# Designing a nanobody against a YchJ-like domain

The target is a YchJ-like middle NTF2-like domain-containing protein from Gammaproteobacteria.

Target sequence: MSGKSVAKTPKQLMRARFSAYTIGGHGQYLMDTWHPAYSRGNTANSLSLKTHDWRSLQILRAGQDGNKGGVEFVADFVDNQGVLQRHHEMSYFERHKGRWYYTDGRVDIRPIEQAKDAG

Starting nanobody, numbered sequentially along the chain: QVQLVESGGGLVQTGGSLRLSCAASGRDLFRYPAGWFRQAPGKEREFVSSIIWFSGETFYANSVKGRFTISRDNAKNTVYLQMNSLKAEDTAVYYCAAKEYFGELELSAEEVEYWGQGTQVTVSS

The two are predicted to dock like this:
């Protein structure tokens, strides 16, 4: 598990972090790739327990400008009540000493069962 | 907390060019993509152009496509509007506008969080 493939882009890092959330038990990886100025109040143990029943992931757009990065994505999950929810996130990243770190994001979560059934 | 200062307006003849600048302070435009609106006398503000900073995607009103180009300079926290082939109908006060990014491809005037003071562009025939 300790293979050291370092994410080279914000998009790669976002995908790796999403996988860590989906699998569970990878809170240390999530803390290691989270900028310490932004990760206050989180621990590897708590992040190892934070899993949704994720059903899909779609990256809408991604890019970088120098040492700043952004990834906008949609990920669908089923909540505790069995309702399909759409997680829409704009995530930000910073590169320090050649490594990308997640910093923070803006999130909107809305149910999508009714809209999805129409399409 | 975002301050936007426009410059580059003035008087120019039909067919001429101007370059507008919008310098931001307070916050990094990386998260607050900037765009341009304009307002002619007696009209409402209308969208001109915008750029999504991190992806580099640009958007233009149909009336300016092919004549105007939006660009950015990260080091200066500044966005530019290069206006070529200017017409009398381009006469307006041009406003820089910014909003925290969340999924929008074009800025809506109602959603704009920060406005500049405006810079006058006058195209004489």
């Amino acid at each position: 598990m300790s293979g050291k493939s370092v994410a080279k882009t914000p998009k790669q890092l976002m995908r790796a972090r999403f996988s860590a959330y989906t699998i569970g038990g990878h809170g240390q990886y999530l803390m290691d790739t989270w900028h310490p100025a932004y990760s206050r109040g989180n621990t590897a143990n708590s992040l190892s327990l934070k899993t949704h029943d994720w059903r899909s992931l779609q990256i809408l757009r991604a890019g970088q400008d120098g040492n700043k990065g952004g990834v906008e994505f949609v990920a669908d999950f089923v909540d505790n009540q069995g309702v399909l929810q759409r997680h829409h996130e704009m995530s930000y990243f910073e590169r320090h000493k050649g490594r990308w770190y997640y910093t923070d994001g803006r999130v909107d979560i809305r149910p999508i069962e009714q809209a999805k059934d129409a399409g | 907390q975002v301050q936007l200062v426009e410059s580059g307006g003035g008087l120019v003849q039909t067919g001429g060019s101007l370059r507008l600048s919008c310098a931001a302070s307070g916050r990094d435009l990386f998260r607050y993509p900037a765009g341009w609106f304009r307002q002619a006398p007696g009209k409402e503000r209308e969208f001109v152009s915008s750029i999504i900073w991190f992806s580099g995607e640009t958007f233009y009103a149909n009336s300016v496509k092919g004549r105007f180009t939006i660009s950015r300079d990260n080091a200066k926290n500044t966005v530019y509007l290069q206006m070529n082939s200017l017409k009398a109908e381009d006469t307006a006060v041009y406003y820089c506008a910014a909003k925290e990014y969340f999924g929008e491809l074009e800025l809506s005037a109602e959603e704009v969080e920060y406005w500049g003071q405006g810079t006058q562009v006058t195209v004489s025939s």

All structures and effects on binding described here are computed predictions, not laboratory measurements.

## Mutant 1

Q: What do Y101→H and F102→Y do in the binder's CDR3 loop?

A: They make a far poorer predicted binder, so the starting design stays. Y101 hydrogen-bonds to target R61 and E72 and lies against M90, whereas H101 makes no lasting contact. Y102 keeps target H88, M90 and R106 but loses E89, V107 and D108. Either replacement could be responsible.

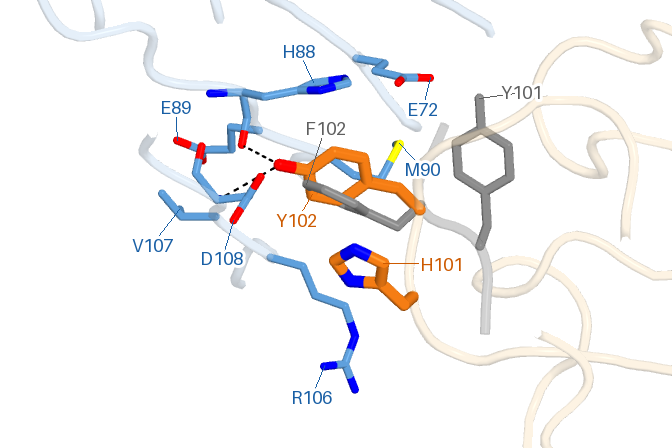
F102→Y and Y101→H near target E72, H88, M90 and R106, with old side chains gray, new ones orange and target residues blue. Here and below, any dashes link polar atoms that lie close in one sampled model; the description keeps to bonds found in a majority of the models.

## Mutant 2

Q: What happens with W53→G in CDR2?

A: It ranks better and becomes the best design so far. W53 touches and hydrogen-bonds to target D65, and glycine gives this up. The lost contacts do not explain the gain, though less bulk or more backbone freedom may help the loop settle.

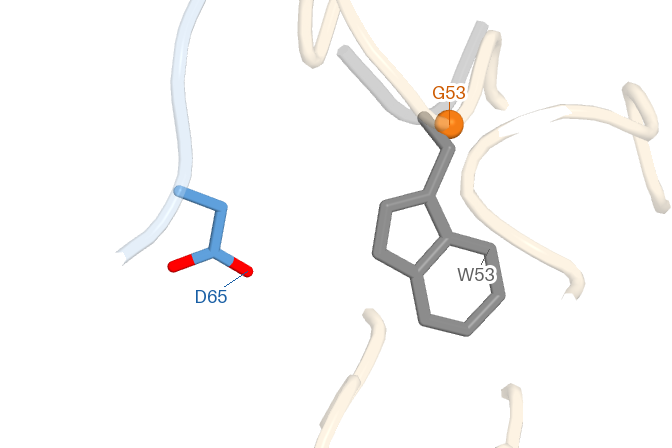
W53→G beside target D65.

## Mutant 3

Q: How do F54→Y and S55→A in CDR2 fare with E104→D in CDR3?

A: The calculation strongly disfavors them. Y54 gains a hydrogen bond to target E72 but loses A62, while binder position 55 remains marginal and 104 unengaged. Binder F30 also loses target Y92, and binder F102 loses target E89. Accommodating the hydroxyl may disturb the wider fit.

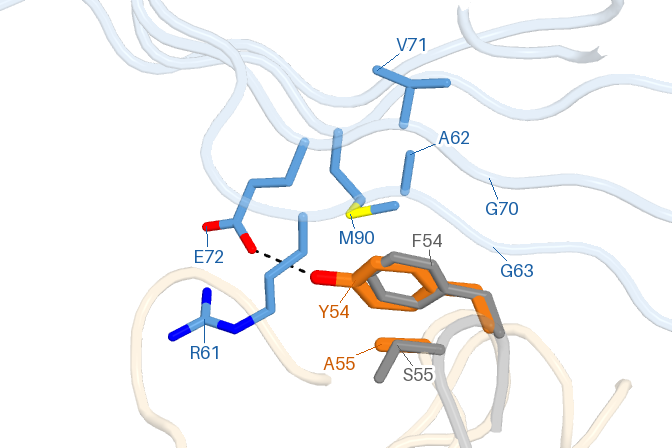
F54→Y and S55→A near target R61, A62, E72 and M90.

## Mutant 4

Q: What about I52→V and F54→N in CDR2, with Y101→S in CDR3?

A: This mutant ranks far worse, and it cannot be placed reliably on the target. Binder I52 only grazes target R61, but the F54 and Y101 rings both rest against target M90. Small polar side chains probably cannot cover that methionine as well.

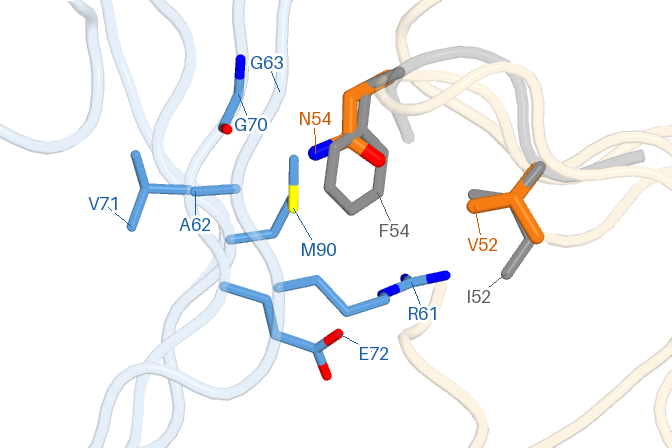
F54→N and I52→V with target R61, A62, G70 and M90.

## Mutant 5

Q: What follows from D28→Q and R31→W in CDR1, with Y101→H in CDR3?

A: The result is a far poorer predicted binder with no dependable binding position. The replacements remove the charges that pair binder D28 with target K68 and binder R31 with target D104, along with the tyrosine that bonds to target R61 and E72. Their separate costs are unknown.

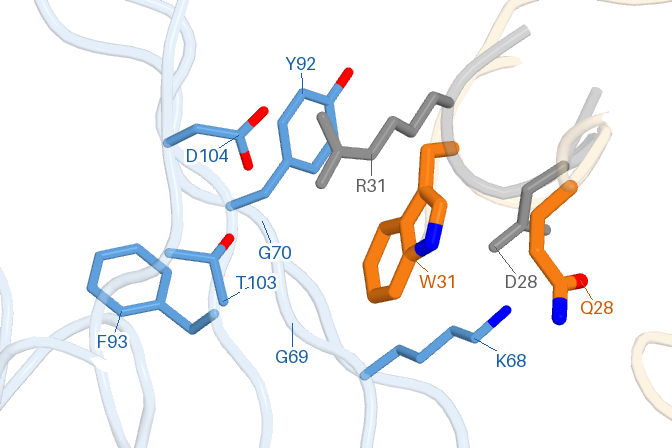
R31→W and D28→Q, laid onto the earlier design's pose, near target K68, Y92 and D104.

## Mutant 6

Q: Where does S55→N in CDR2 lead when joined by L105→K and S108→R in CDR3?

A: The calculation favors this set, and all three are carried forward. Like the serine before it, N55 skims target R61, A62 and G63. Binder position 105 still only brushes target R61, and 108 stays unengaged, so the contacts leave the gain unexplained.

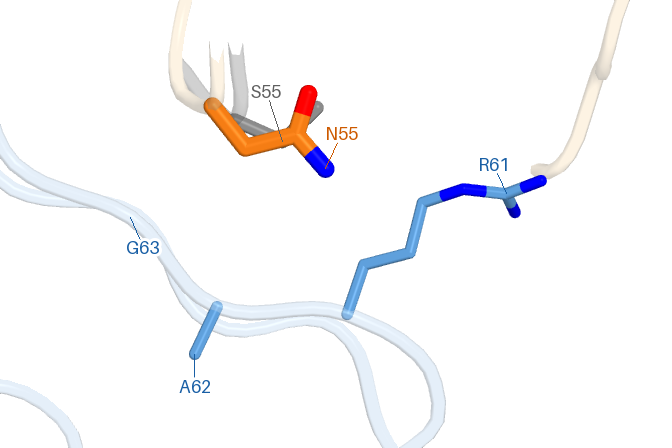
S55→N beside target R61, A62 and G63.

## Mutant 7

Q: How does CDR3 respond to F102→Y with E104→S?

A: The mutant ranks worse than the best design so far. Y102 reaches target E72 and hydrogen-bonds to the backbone of H88, but loses E89 and M90. Binder position 104 remains marginal. The new polar bond may be a poor trade for nonpolar contact with methionine.

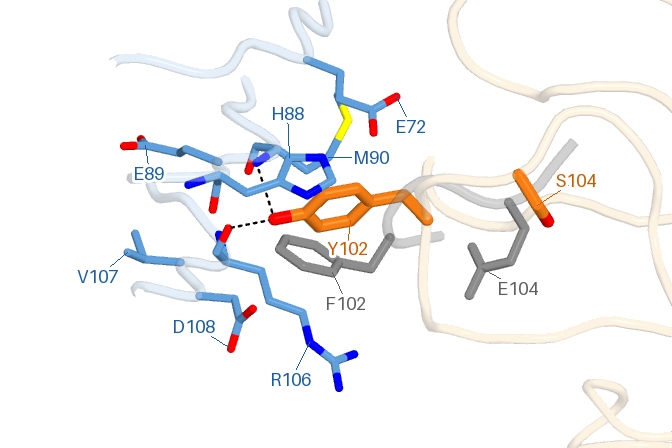
F102→Y and E104→S near target E72, H88, M90 and R106.

## Mutant 8

Q: What if the reversions N55→S and K105→L accompany E104→S?

A: They are strongly disfavored by the calculation. S55 stays peripheral, S104 loses a faint contact with target R61, and L105 settles against that arginine. Binder E100 even gains a salt bridge to target R106. These contacts do not account for so large a drop.

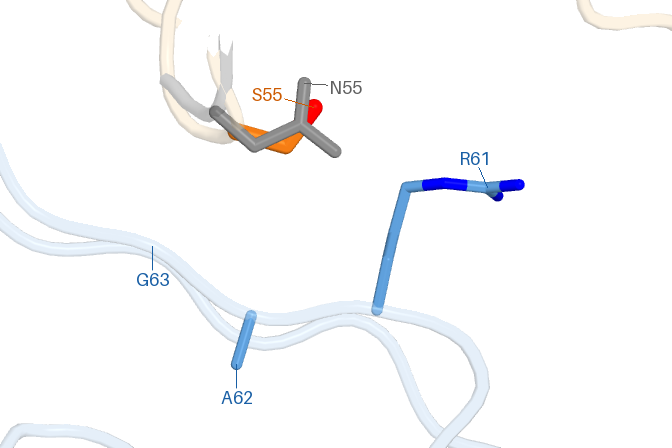
N55→S beside target R61, A62 and G63.

## Mutant 9

Q: What is the effect of A109→E in CDR3?

A: The ranking is essentially unchanged, and A109 is kept. Neither side chain engages the target, which may be why the added charge matters little.

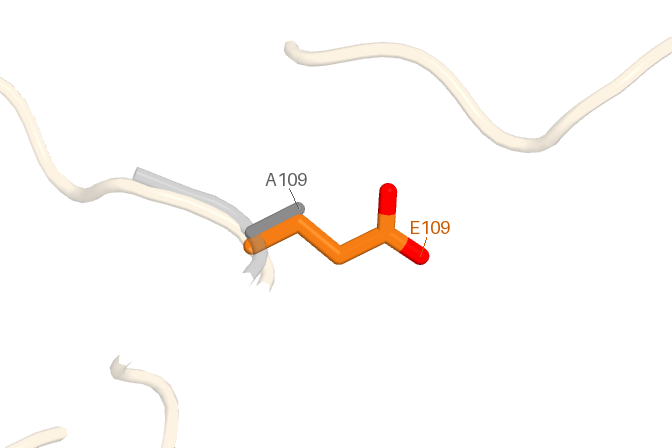
A109→E, with no target residue close enough to draw.

## Mutant 10

Q: What comes of F102→M and G103→Q in CDR3?

A: A far poorer predicted binder results. F102 spans target H88, E89, M90, R106 and D108, whereas M102 merely grazes E72. Q103 meets target H88, and binder Y101 reaches target R106 but loses its hydrogen bond to R61. Losing the flat ring and enlarging the glycine may unseat the loop.

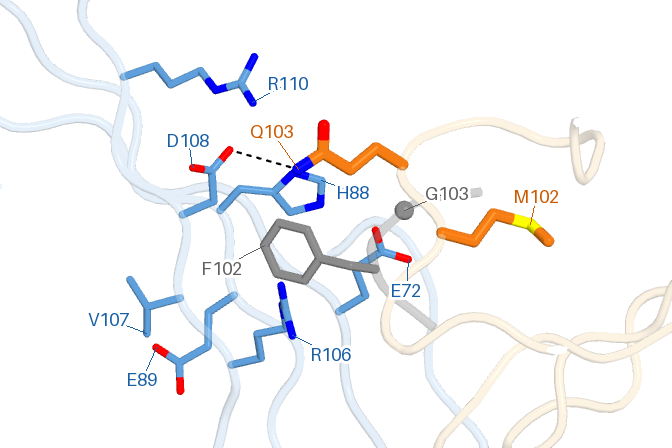
F102→M and G103→Q near target E72, H88, R106 and D108.

## Mutant 11

Q: How does A34→M in CDR1 fare with K105→L in CDR3?

A: The pair ranks worse. Binder position 34 remains out of contact and 105 still just brushes target R61, so the interface offers no clear cause. K105→L also appears in mutant 8, hinting that lysine is preferable, though it is never tested alone.

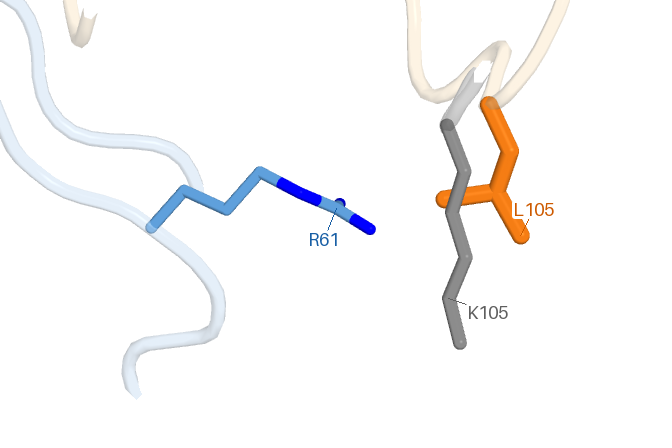
K105→L beside target R61.

## Mutant 12

Q: What about F59→Y in CDR2, with F102→V and K105→R in CDR3?

A: This is a poorer predicted binder. V102 retains only target R106 from the phenylalanine's patch, and R105 brings positive charge close to target R61. These changes seem to outweigh a new hydrogen bond from Y59 to target R61 and a salt bridge from binder E100 to target R106.

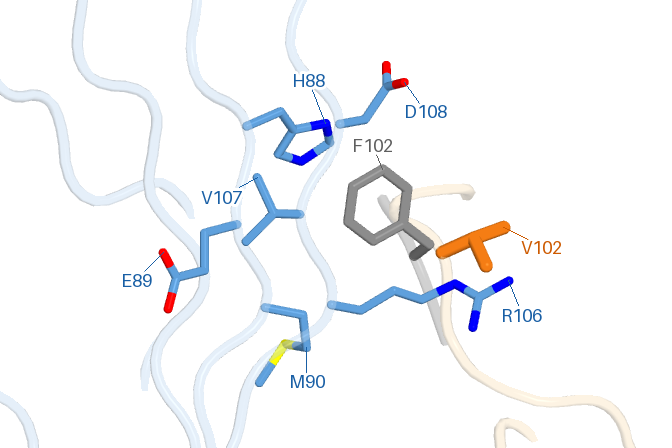
F102→V near target H88, M90, R106 and D108.

## Mutant 13

Q: What do F54→Y and F59→L do together in CDR2?

A: They rank far worse. Y54 keeps the phenylalanine's contacts and adds a hydrogen bond to target E72, while binder position 59 stays unengaged. Binder F30 loses target D65, although binder R31 and E100 gain polar contacts. The cause is unclear, but as in mutant 3, the hydroxyl may suit this site poorly.

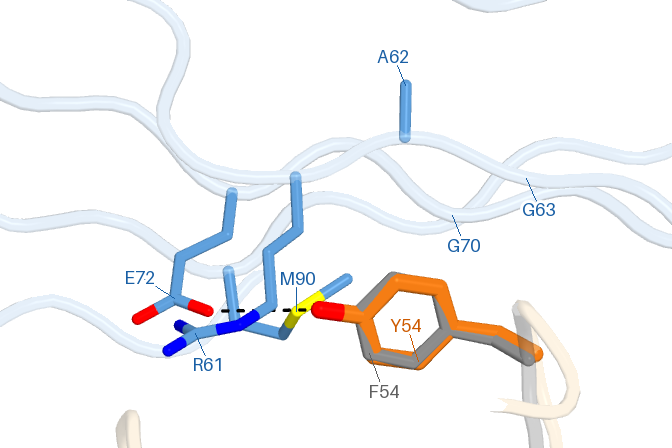
F54→Y near target R61, G70, E72 and M90.

## Mutant 14

Q: What happens with P33→L in CDR1 and E106→R in CDR3?

A: The mutant is a better predicted binder and becomes the best design so far. Neither position has a lasting target contact before or after, and binder F54 loses its backbone hydrogen bond to target Q64. The contacts do not explain the gain, which might reflect loop shape or overall charge.

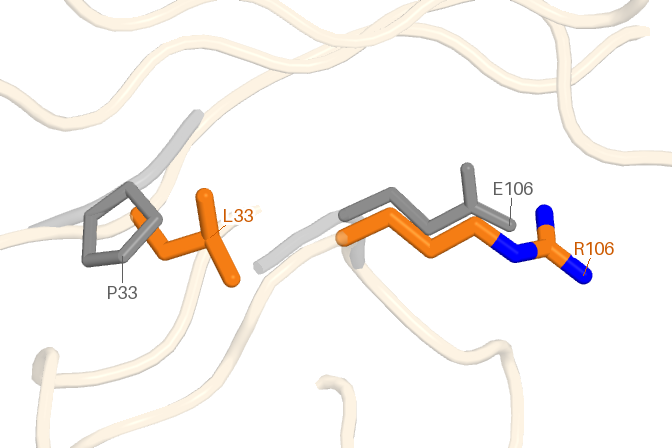
P33→L and E106→R, with no target residue close enough to draw.

## Mutant 15

Q: How does CDR1 respond to F30→L?

A: The calculation rates it about the same, and F30 stays. Leucine keeps target K68 and Y92 but loses D65 and G69. Binder F54 regains its backbone bond to target Q64, while binder G103 loses its own to target E72. A smaller hydrophobic side chain appears sufficient here.

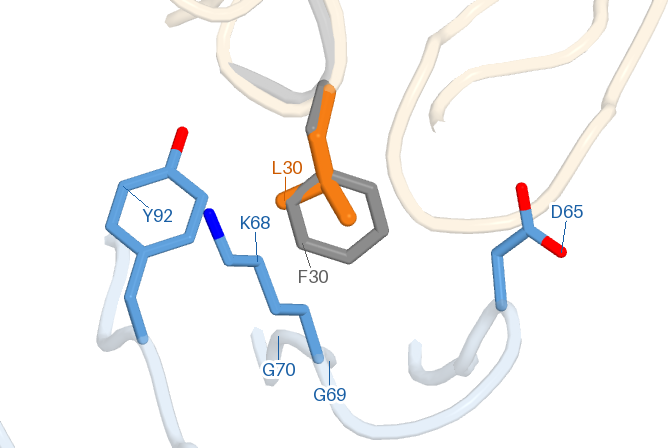
F30→L near target D65, K68, G69 and Y92.

## Mutant 16

Q: Where does F30→H in CDR1 lead with F54→V in CDR2?

A: It ranks worse than the best design so far. H30 loses target D65. V54 keeps target G70 and M90 and gains Y92, but no longer reaches R61 or A62. Since mutant 15 tolerates losing D65, the shorter valine is a plausible cause, though histidine's polarity may also matter.

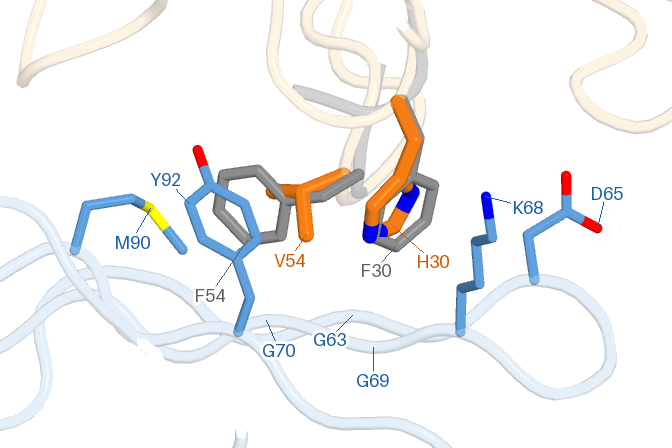
F54→V and F30→H near target D65, G70, M90 and Y92.

## Mutant 17

Q: What follows from F54→S in CDR2, with Y101→R and G103→I in CDR3?

A: The combination is strongly disfavored by the calculation. S54 only skims the target, and binder I52 loses target R61. R101 forms a salt bridge with target E72 but leaves M90 and sits near the positively charged R61. I103 touches target E72 and H88 without glycine's backbone bond to E72. Lost aromatic contact and charge repulsion probably both contribute.

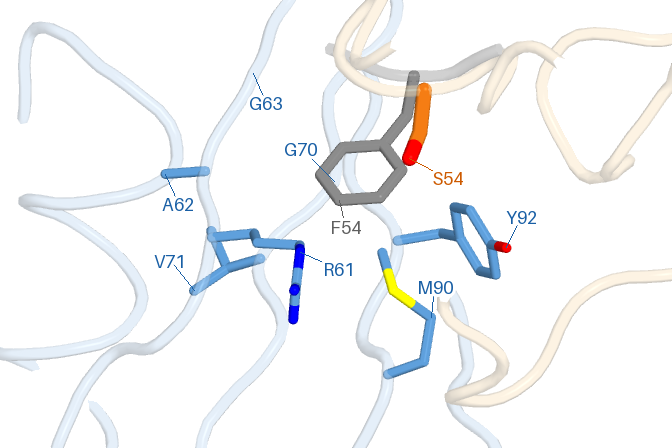
F54→S near target R61, G63, M90 and Y92.

## The resulting design

The best design overall is mutant 14, which carries P33→L, W53→G, S55→N, L105→K, E106→R and S108→R. It is a far better predicted binder than the start.

Final sequence: QVQLVESGGGLVQTGGSLRLSCAASGRDLFRYLAGWFRQAPGKEREFVSSIIGFNGETFYANSVKGRFTISRDNAKNTVYLQMNSLKAEDTAVYYCAAKEYFGEKRLRAEEVEYWGQGTQVTVSS

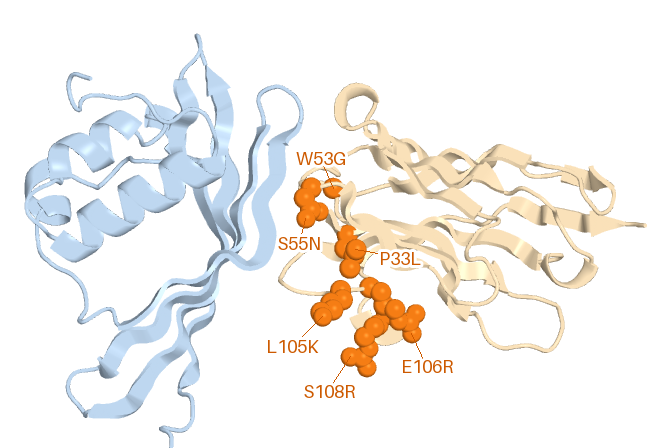
The whole final complex, with the target pale blue, the binder pale orange and side chains that differ from the start as orange spheres.

## What this target wants from a binder

The predictions favor aromatic rings on the target's strands around M90. Binder F54 extends to target R61, A62 and G70, binder Y101 hydrogen-bonds to target R61 and E72, and binder F102 covers target H88, E89, R106 and D108. Every mutant that alters these rings ranks worse, although each carries more than one replacement.

Around them, the favored design pairs binder D28, R31 and E57 with the opposite charges of target K68, D104 and R61, respectively. Binder position 30 accepts hydrophobic phenylalanine or leucine, and G103 offers its backbone to target E72.

The predicted gains arise outside the aromatic core. Only glycine at binder position 53 is shown to help alone, while L33, N55, K105, R106 and R108 arrive in groups that add positive charge.

The calculations argue against shrinking the core rings, adding hydroxyls to binder F54 or F102, enlarging G103, or placing arginine close to target R61. An extra hydrogen bond or salt bridge does not reliably make a better predicted binder on this surface.